# Designing a minibinder against the ISxac3 transposase

The surface this binder covers on the ISxac3 transposase draws on both ends of the target sequence. Helices and loops near the N-terminus supply one part, and a mostly helical stretch at the C-terminus supplies the other. Both mix aromatic and aliphatic side chains with charged ones.

Target sequence: MSSIRYPEEFKIEAVKQVTDRGYKIGEVAKRLGVTPKSMHDWIKKYGDTGSQHQTITGQQDELRQLKAQLRRVTEERDILKEAAVYFASESKKNMIIDWVNTGLK

Starting minibinder, 88 residues: SNEIRAELAKLIEEAGKELQEAAQELANRSEVFSEEQQEIAFDIFIAIVWLKAARAALAQGLPEETVKQFYEKLMENIEKIKKALAAQ

Modelled complex:
């Protein structure tokens, strides 16, 4: 098996396919020819929380309480979830247009 | 080796332009993407990953063989995209 050294930009952009564009880790890994383990490692390092440090136990408890409140409020929003999935394709088109306008740099 | 790197840079930027044109063509075809068009969009995003990898590999001085491998992956995806668009 050949060993390929991927530049940091490759890893960052691969992670964006999951975090920004919503593709499944396994699908991205398959198309890039990398392992799902590599994708998981890169998401951990370069994902939105990769630069965060420390998680305080008190802050984790407050987050859990807030999430429980959010769950109670979001039951009604589950009804709208089917409609949101229906419009996912519009999001992909907008991301392509955005790249055409900016990604050439 | 500088000659080879300059040629690779030219090829990579030409491929980037081809990808941009294909992306624009897909974006112009439909207000809402079909299932096939969503697959083309996925291939475009994968090609973008390889494009950025190839550019970064050149800029960071990675081995020319690595740059060539990334360029080959980029072109594989571009050809796949172009064939899929032609079949529309």
């Amino acid at each position: 098996m050949s060993s390929i050294r991927y530049p940091e930009e490759f890893k960052i952009e691969a992670v964006k396919q999951v975090t920004d564009r919503g593709y499944k880790i396994g699908e991205v890994a398959k198309r890039l020819g990398v392992t799902p383990k590599s994708m998981h490692d890169w998401i951990k390092k370069y994902g939105d929380t990769g630069s965060q440090h420390q998680t305080i136990t008190g802050q984790q408890d407050e987050l859990r309480q807030l999430k429980a409140q959010l769950r109670r409020v979001t039951e009604e929003r589950d009804i709208l979830k089917e409609a949101a999935v229906y419009f996912a394709s519009e999001s992909k088109k907008n991301m392509i247009i955005d790249w055409v306008n900016t990604g050439l740099k | 080796s500088n000659e080879i790197r300059a040629e690779l840079a030219k090829l990579i930027e030409e491929a980037g332009k081809e990808l941009q044109e294909a992306a624009q063509e897909l974006a112009n075809r439909s207000e809402v993407f079909s299932e096939e068009q969503q697959e083309i969009a996925f291939d475009i995003f994968i090609a973008i990953v390889w494009l950025k990898a190839a550019r970064a590999a050149l800029a960071q001085g990675l081995p020319e063989e690595t740059v060539k491998q990334f360029y080959e992956k980029l072109m594989e995806n571009i050809e796949k995209i172009k064939k899929a668009l032609a079949a529309q």

Every structure and outcome here is a computer prediction, and none comes from a binding experiment. Each variant is made from the current lead, the best design so far, and compared with it. The starting design is the first lead. It has no reliably predicted position on the target, so what its residues touch is unknown.

Variant 1. Two substitutions enlarge small nonpolar residues in the binder's second helix: Ala41 to Tyr and Val49 to Lys. Predicted affinity is lower than for the starting design. The variant cannot be placed reliably either, so the cost could lie in the ring, the positive charge or both.

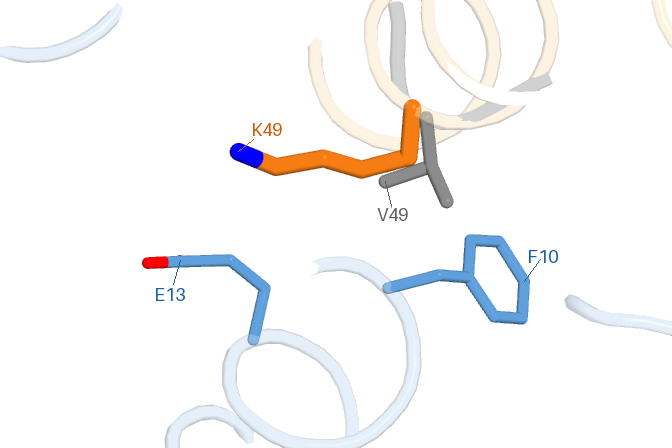
Val49 to Lys near target Phe10 and Glu13, with the old binder laid onto the new pose, the old side chain gray, the new one orange and target residues blue. Throughout, dashed lines are the polar contacts of just the one model drawn; the discussion ignores those that don't recur across predictions.

Variant 2. Phe42 to Ala reduces an aromatic side chain in the binder's second helix to a methyl group. The result is a poorer predicted binder. Its contacts are uncertain, but alanine suits helices well, so lost nonpolar surface is a likelier cause than a disturbed fold.

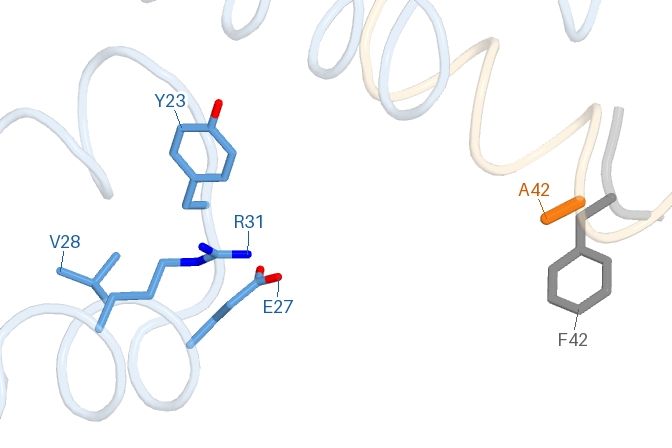
Phe42 to Ala beside target Tyr23, Glu27, Val28 and Arg31.

Variant 3. Phe42 to Trp enlarges one ring on the second helix, while Trp50 to Ile replaces another with a branched aliphatic group. This pair scores below the current lead. No dependable pose emerges to show which change of shape matters.

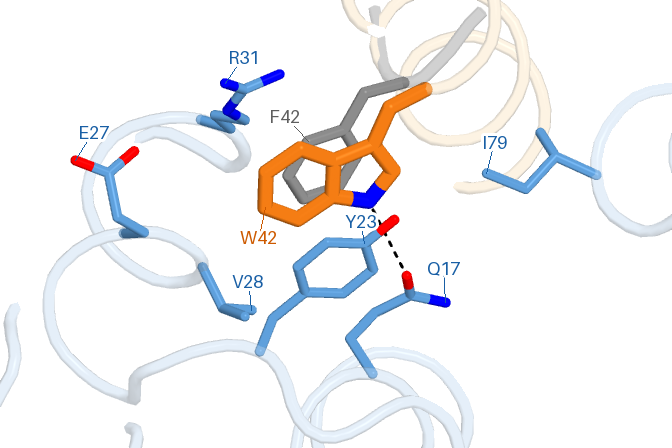
Phe42 to Trp with target Gln17, Tyr23, Glu27, Val28, Arg31 and Ile79, the old binder overlaid on the new pose.

Variant 4. Phe45 to Val and Ile48 to Thr shrink two binder residues about a helical turn apart. Together they are predicted to diminish binding. The placement stays unclear, though both remove hydrophobic bulk from the same side of the helix, plausibly leaving less to bury.

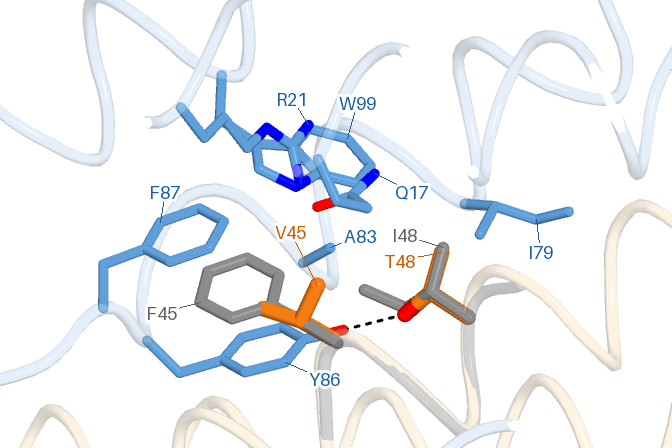
Phe45 to Val and Ile48 to Thr with target Gln17, Arg21, Ile79, Ala83, Tyr86, Phe87 and Trp99, the old binder overlaid on the new pose.

Variant 5. Ile46 to Gln trades a branched hydrocarbon in the second helix for a flexible amide. The modelled interaction gets weaker. There are no trustworthy contacts to inspect, but this single change suggests that the position favors a nonpolar side chain.

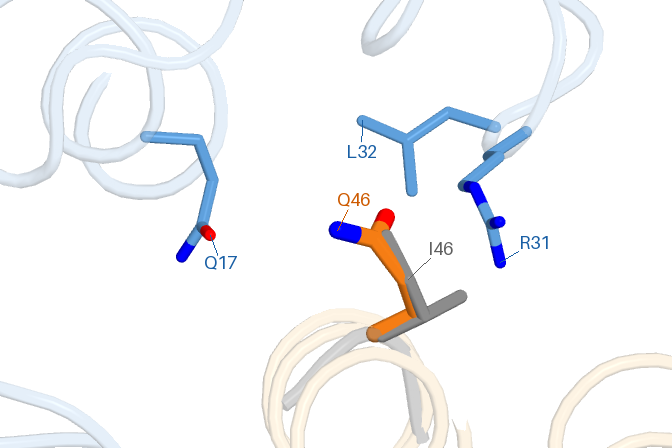
Ile46 to Gln with target Gln17, Arg31 and Leu32, the old binder superimposed on the new pose.

Variant 6. Ser30 to Glu adds a negative charge to the loop after the binder's first helix, alongside Phe42 to Trp. The variant has lower predicted affinity, and its pose is unresolved. Tryptophan at 42 has now appeared in two unfavorable pairs, neither of which isolates its effect.

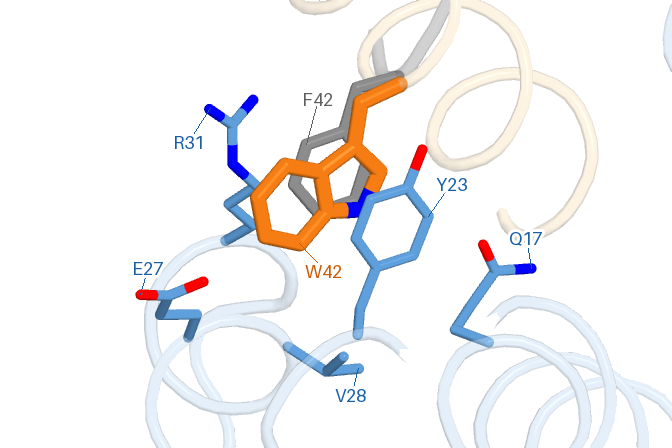
Phe42 to Trp among target Gln17, Tyr23, Glu27, Val28 and Arg31.

Variant 7. In the second helix, Gln38 to Glu turns an amide into an acid, and Phe42 to Tyr adds a hydroxyl to the ring. The combination is a poorer predicted binder. Shape changes little, so charge or polarity may be responsible, although no firm pose supports that reading.

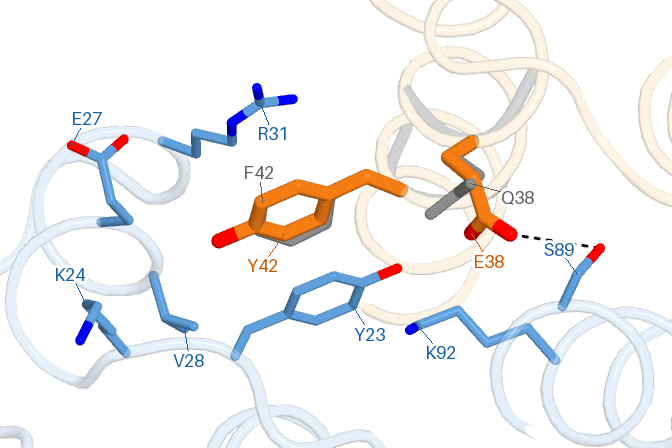
Phe42 to Tyr and Gln38 to Glu with target Tyr23, Lys24, Glu27, Val28, Arg31, Ser89 and Lys92.

Variant 8. Val49 to His puts a polar ring in place of a compact hydrophobic group on the binder. This substitution is predicted to diminish binding. With the docking still uncertain, either size or polarity could account for it.

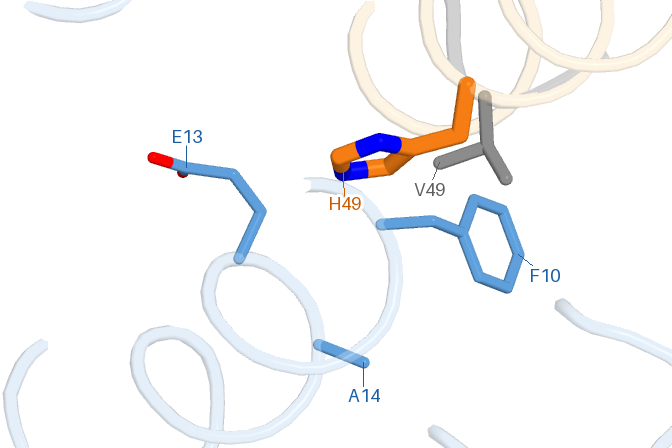
Val49 to His near target Phe10, Glu13 and Ala14, the old binder laid onto the new pose.

Variant 9. Val49 to Gln gives the same position a neutral, flexible side chain. It scores below the current lead, again without a settled pose. Lysine, histidine and glutamine are all larger and more polar than valine, which suggests a preference for something small and nonpolar here.

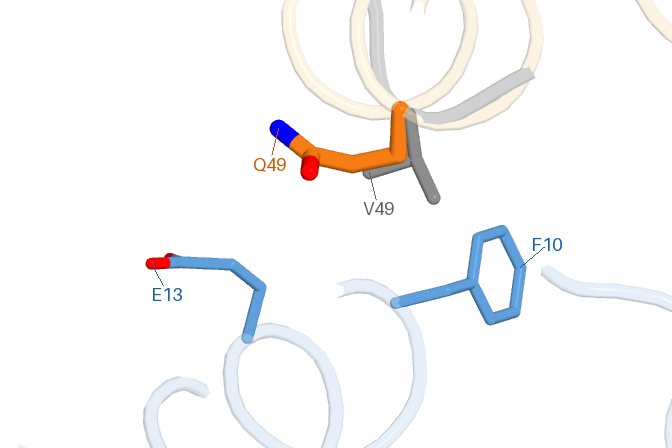
Val49 to Gln near target Phe10 and Glu13, the old binder laid onto the new pose.

Variant 10. Phe33 to Gly removes a ring from the binder's first connecting loop, and Phe45 to Val removes one from the second helix. Predicted affinity is lower. Contacts cannot be assigned, but lost aromatic surface and a floppier loop are both possible causes.

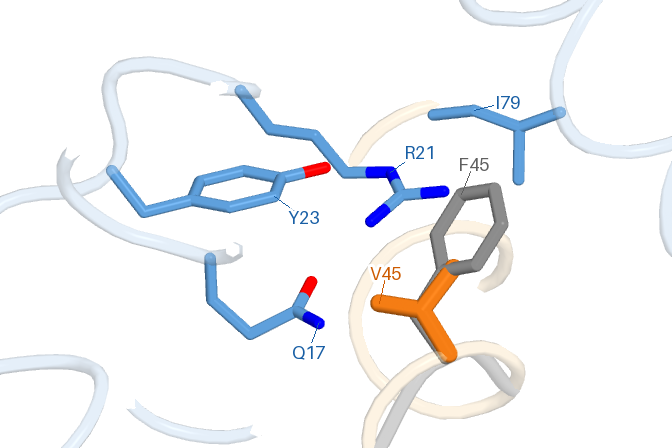
Phe45 to Val with target Gln17, Arg21, Tyr23 and Ile79, the old binder superimposed on the new pose.

Variant 11. Phe42 to Leu and Ile44 to Val trim two residues of the second helix while keeping them hydrophobic. The modelled interaction weakens, and the pose remains doubtful. Hydrophobic character alone is apparently not enough at one or both positions.

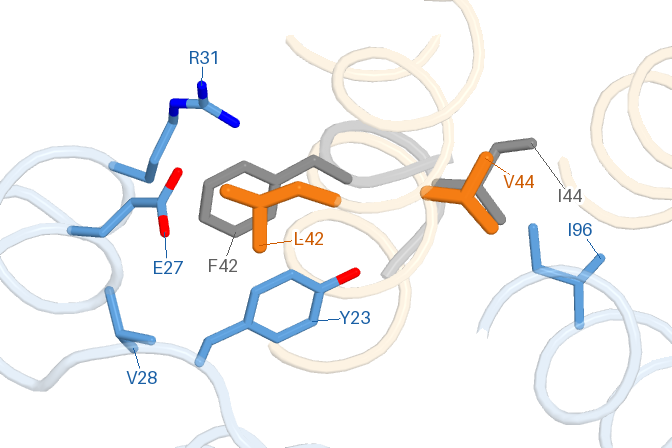
Phe42 to Leu and Ile44 to Val with target Tyr23, Glu27, Val28, Arg31 and Ile96.

Variant 12. Phe42 to Glu comes with Leu62 to Asp, in the loop after the binder's second helix. This makes a poorer predicted binder, with no clear placement. Carboxylates are costly to bury, so either might disrupt packing that the nonpolar original provides.

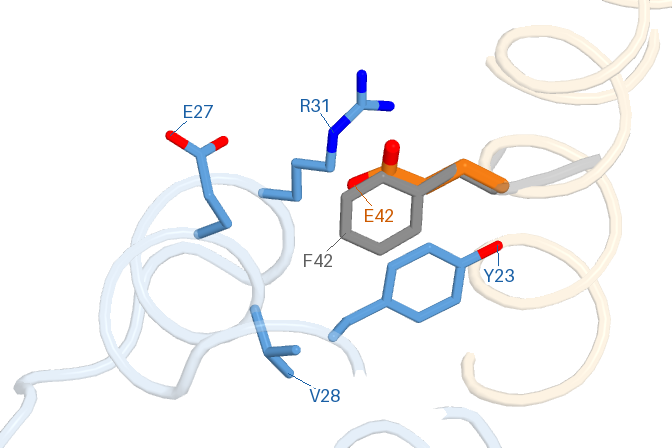
Phe42 to Glu beside target Tyr23, Glu27, Val28 and Arg31.

Variant 13. Ala53 to Gly removes a methyl group from the second helix, and Thr66 to Glu adds an acid to the third. Predicted affinity is far higher, and this variant becomes the current lead, carrying both substitutions forward. The binder now has a well-defined pose, in which Gly53 grazes target Pro7 and Phe10 and Glu66 forms a salt bridge with target Arg5. Glycine may let the helix sit closer while the charge pair anchors it, but their contributions cannot be separated.

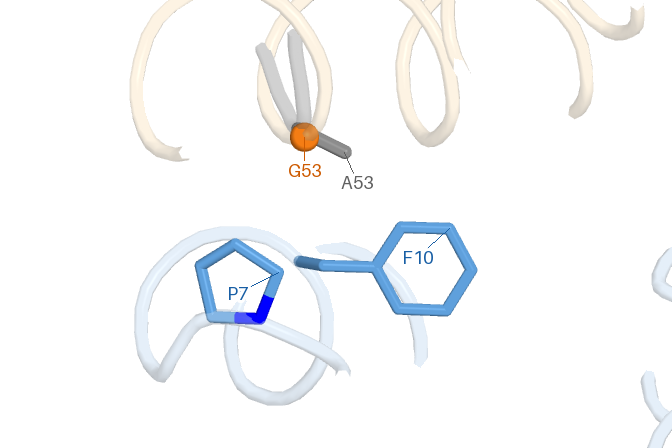
Ala53 to Gly beside target Pro7 and Phe10.

Variant 14. Gly53 to Ile introduces a branched side chain where the binder only brushes target Pro7 and Phe10. The variant scores far below the current lead. Its pose becomes unreliable even with Glu66 retained, probably because isoleucine has no room against those two rings.

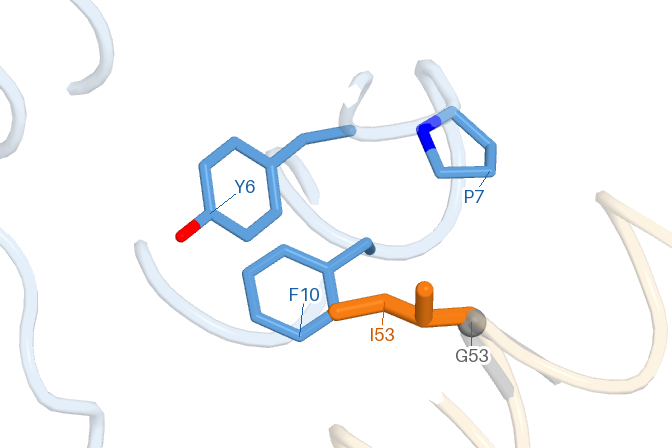
Gly53 to Ile with target Tyr6, Pro7 and Phe10, the variant laid onto the earlier design's pose.

Variant 15. Glu31 to Thr changes a binder loop residue in light contact with target Glu90 and Lys93, and Ala57 to Phe enlarges a second-helix residue that just reaches target Pro7. The pair is predicted to diminish binding. Phe57 rests against target Arg5, Tyr6 and Pro7, but Thr31 makes no lasting contact, and binder Ala23 loses its packing against target Trp99. The new ring may shift the binder at the expense of distant contacts, or the loop change may carry the cost.

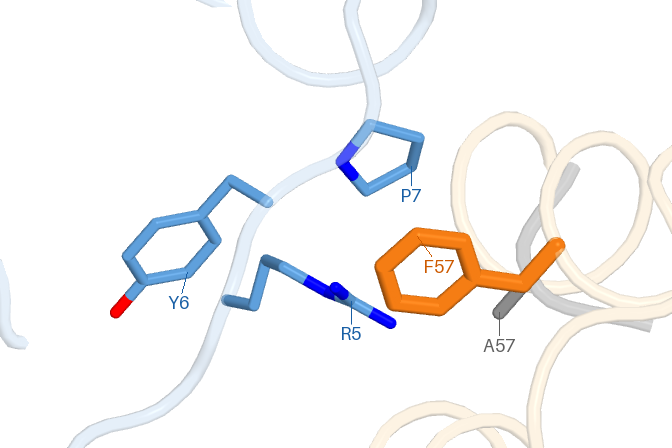
Ala57 to Phe with target Arg5, Tyr6 and Pro7.

Variant 16. Phe42 to Asn replaces a binder ring that nestles against target Tyr23, Glu27, Val28 and Arg31. The modelled interaction gets much weaker, and the binder loses its defined position. A short amide probably cannot cover the tyrosine, the valine and the hydrocarbon stems of the charged residues. That reading fits the earlier variants at 42, none of which matches phenylalanine in both shape and polarity.

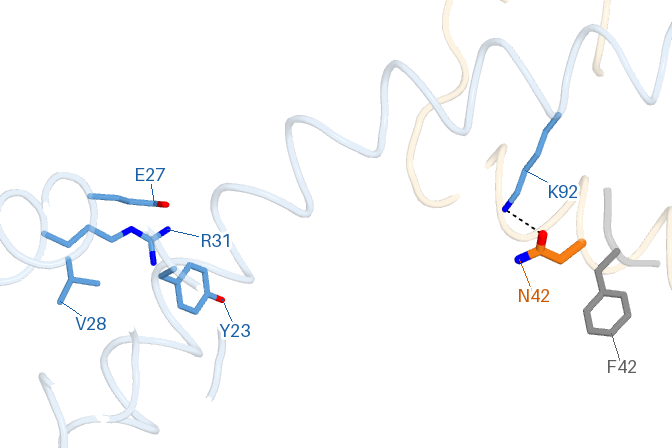
Phe42 to Asn with target Tyr23, Glu27, Val28, Arg31 and Lys92.

Variant 17. Glu39 to Tyr replaces a second-helix acid that forms a salt bridge with target Arg31, and Gly53 to Pro alters the spot skimming target Pro7 and Phe10. This is a far poorer predicted binder, with no credible pose. Either substitution could explain it, since tyrosine cannot keep the charge pair and proline both adds bulk and disrupts helical hydrogen bonding.

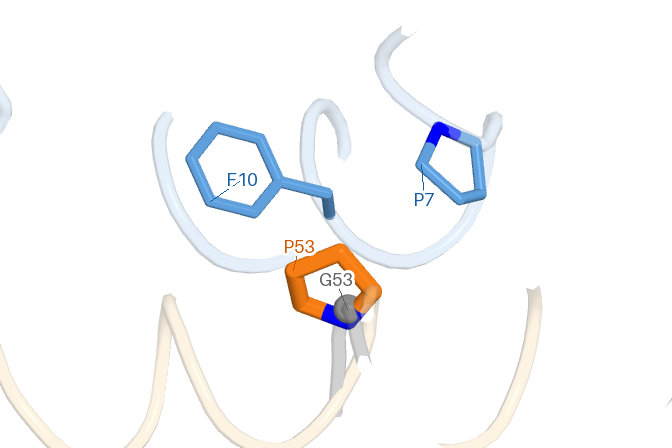
Gly53 to Pro near target Pro7 and Phe10, the variant overlaid on the earlier design's pose.

Variant 18. Gly53 to Leu puts a good helix former next to target Pro7 and Phe10, while Glu66 to Tyr replaces the binder's salt-bridge partner for target Arg5. Predicted affinity is much lower, and the placement becomes uncertain. The missing charge may contribute, but the results with isoleucine, proline and leucine are all consistent with crowding at position 53.

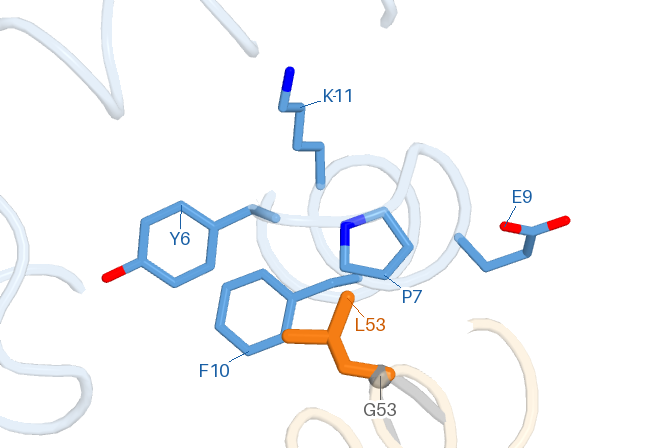
Gly53 to Leu with target Tyr6, Pro7, Glu9, Phe10 and Lys11, the variant overlaid on the earlier design's pose.

Variant 19. Val32 to Asn puts an amide at a binder loop position that leans on target Tyr86. The substitution is predicted to boost binding greatly, and the variant becomes the current lead. Asn32 has no persistent contact with the target, and binder Arg55 loses its hydrogen bond to the backbone of target Leu104, so the contacts do not explain the gain. Asparagine may simply suit the loop's shape or exposure to water better than valine.

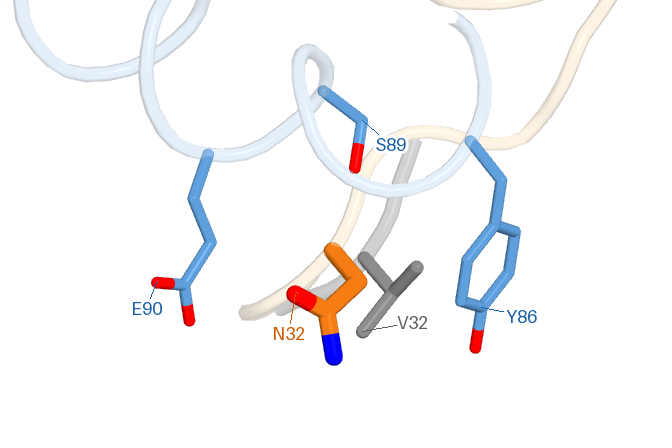
Val32 to Asn with target Tyr86, Ser89 and Glu90.

The best design overall is variant 19, which combines Val32 to Asn, Ala53 to Gly and Thr66 to Glu. It scores far above the starting design, and its interface is predicted with confidence.

Final sequence: SNEIRAELAKLIEEAGKELQEAAQELANRSENFSEEQQEIAFDIFIAIVWLKGARAALAQGLPEEEVKQFYEKLMENIEKIKKALAAQ

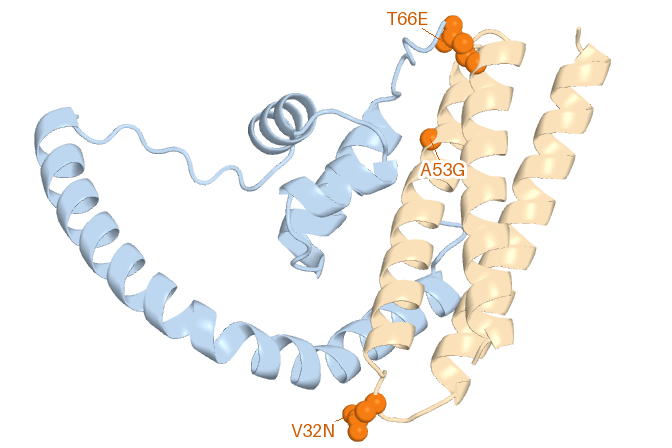
The whole final complex, with the target pale blue, the binder pale orange and the side chains that differ from the start as orange spheres.

Against this target, the predictions favor a hydrophobic face on the binder's second helix. Phe42 covers target Tyr23, Glu27, Val28 and Arg31, while Ile46 meets target Arg31 and Leu32. Val49 fits among target Phe10, Glu13, Ala14, Gln17 and Leu32. Single substitutions support phenylalanine at 42 and aliphatic side chains at 46 and 49. Binder Trp50 lies against target Phe10 and Leu32, and two other residues span both parts of the site: Phe45 reaches target Arg21, Tyr23, Met95 and Ile96, and Ile48 reaches target Glu13 and Trp99. These three appear to want nonpolar bulk, though they are changed only in paired substitutions.

Further contacts in the final model surround that face, although no variant tests them individually. Binder Leu19 and Gln20 sit against target Trp99, Phe33 against target Lys92, Lys93 and Ile96, and Phe70 against target Ile4, Tyr6, Pro7 and Phe10. Complementary charges pair binder Glu39 and Asp43 with target Arg31, Lys52 with target Glu13, and Glu66 with target Arg5.

The predictions also favor glycine at binder position 53, where the helix passes target Pro7 and Phe10, and asparagine over valine at loop position 32. They argue against bulky residues or proline at 53, polar side chains at 46 or 49, and giving up the phenylalanine at 42.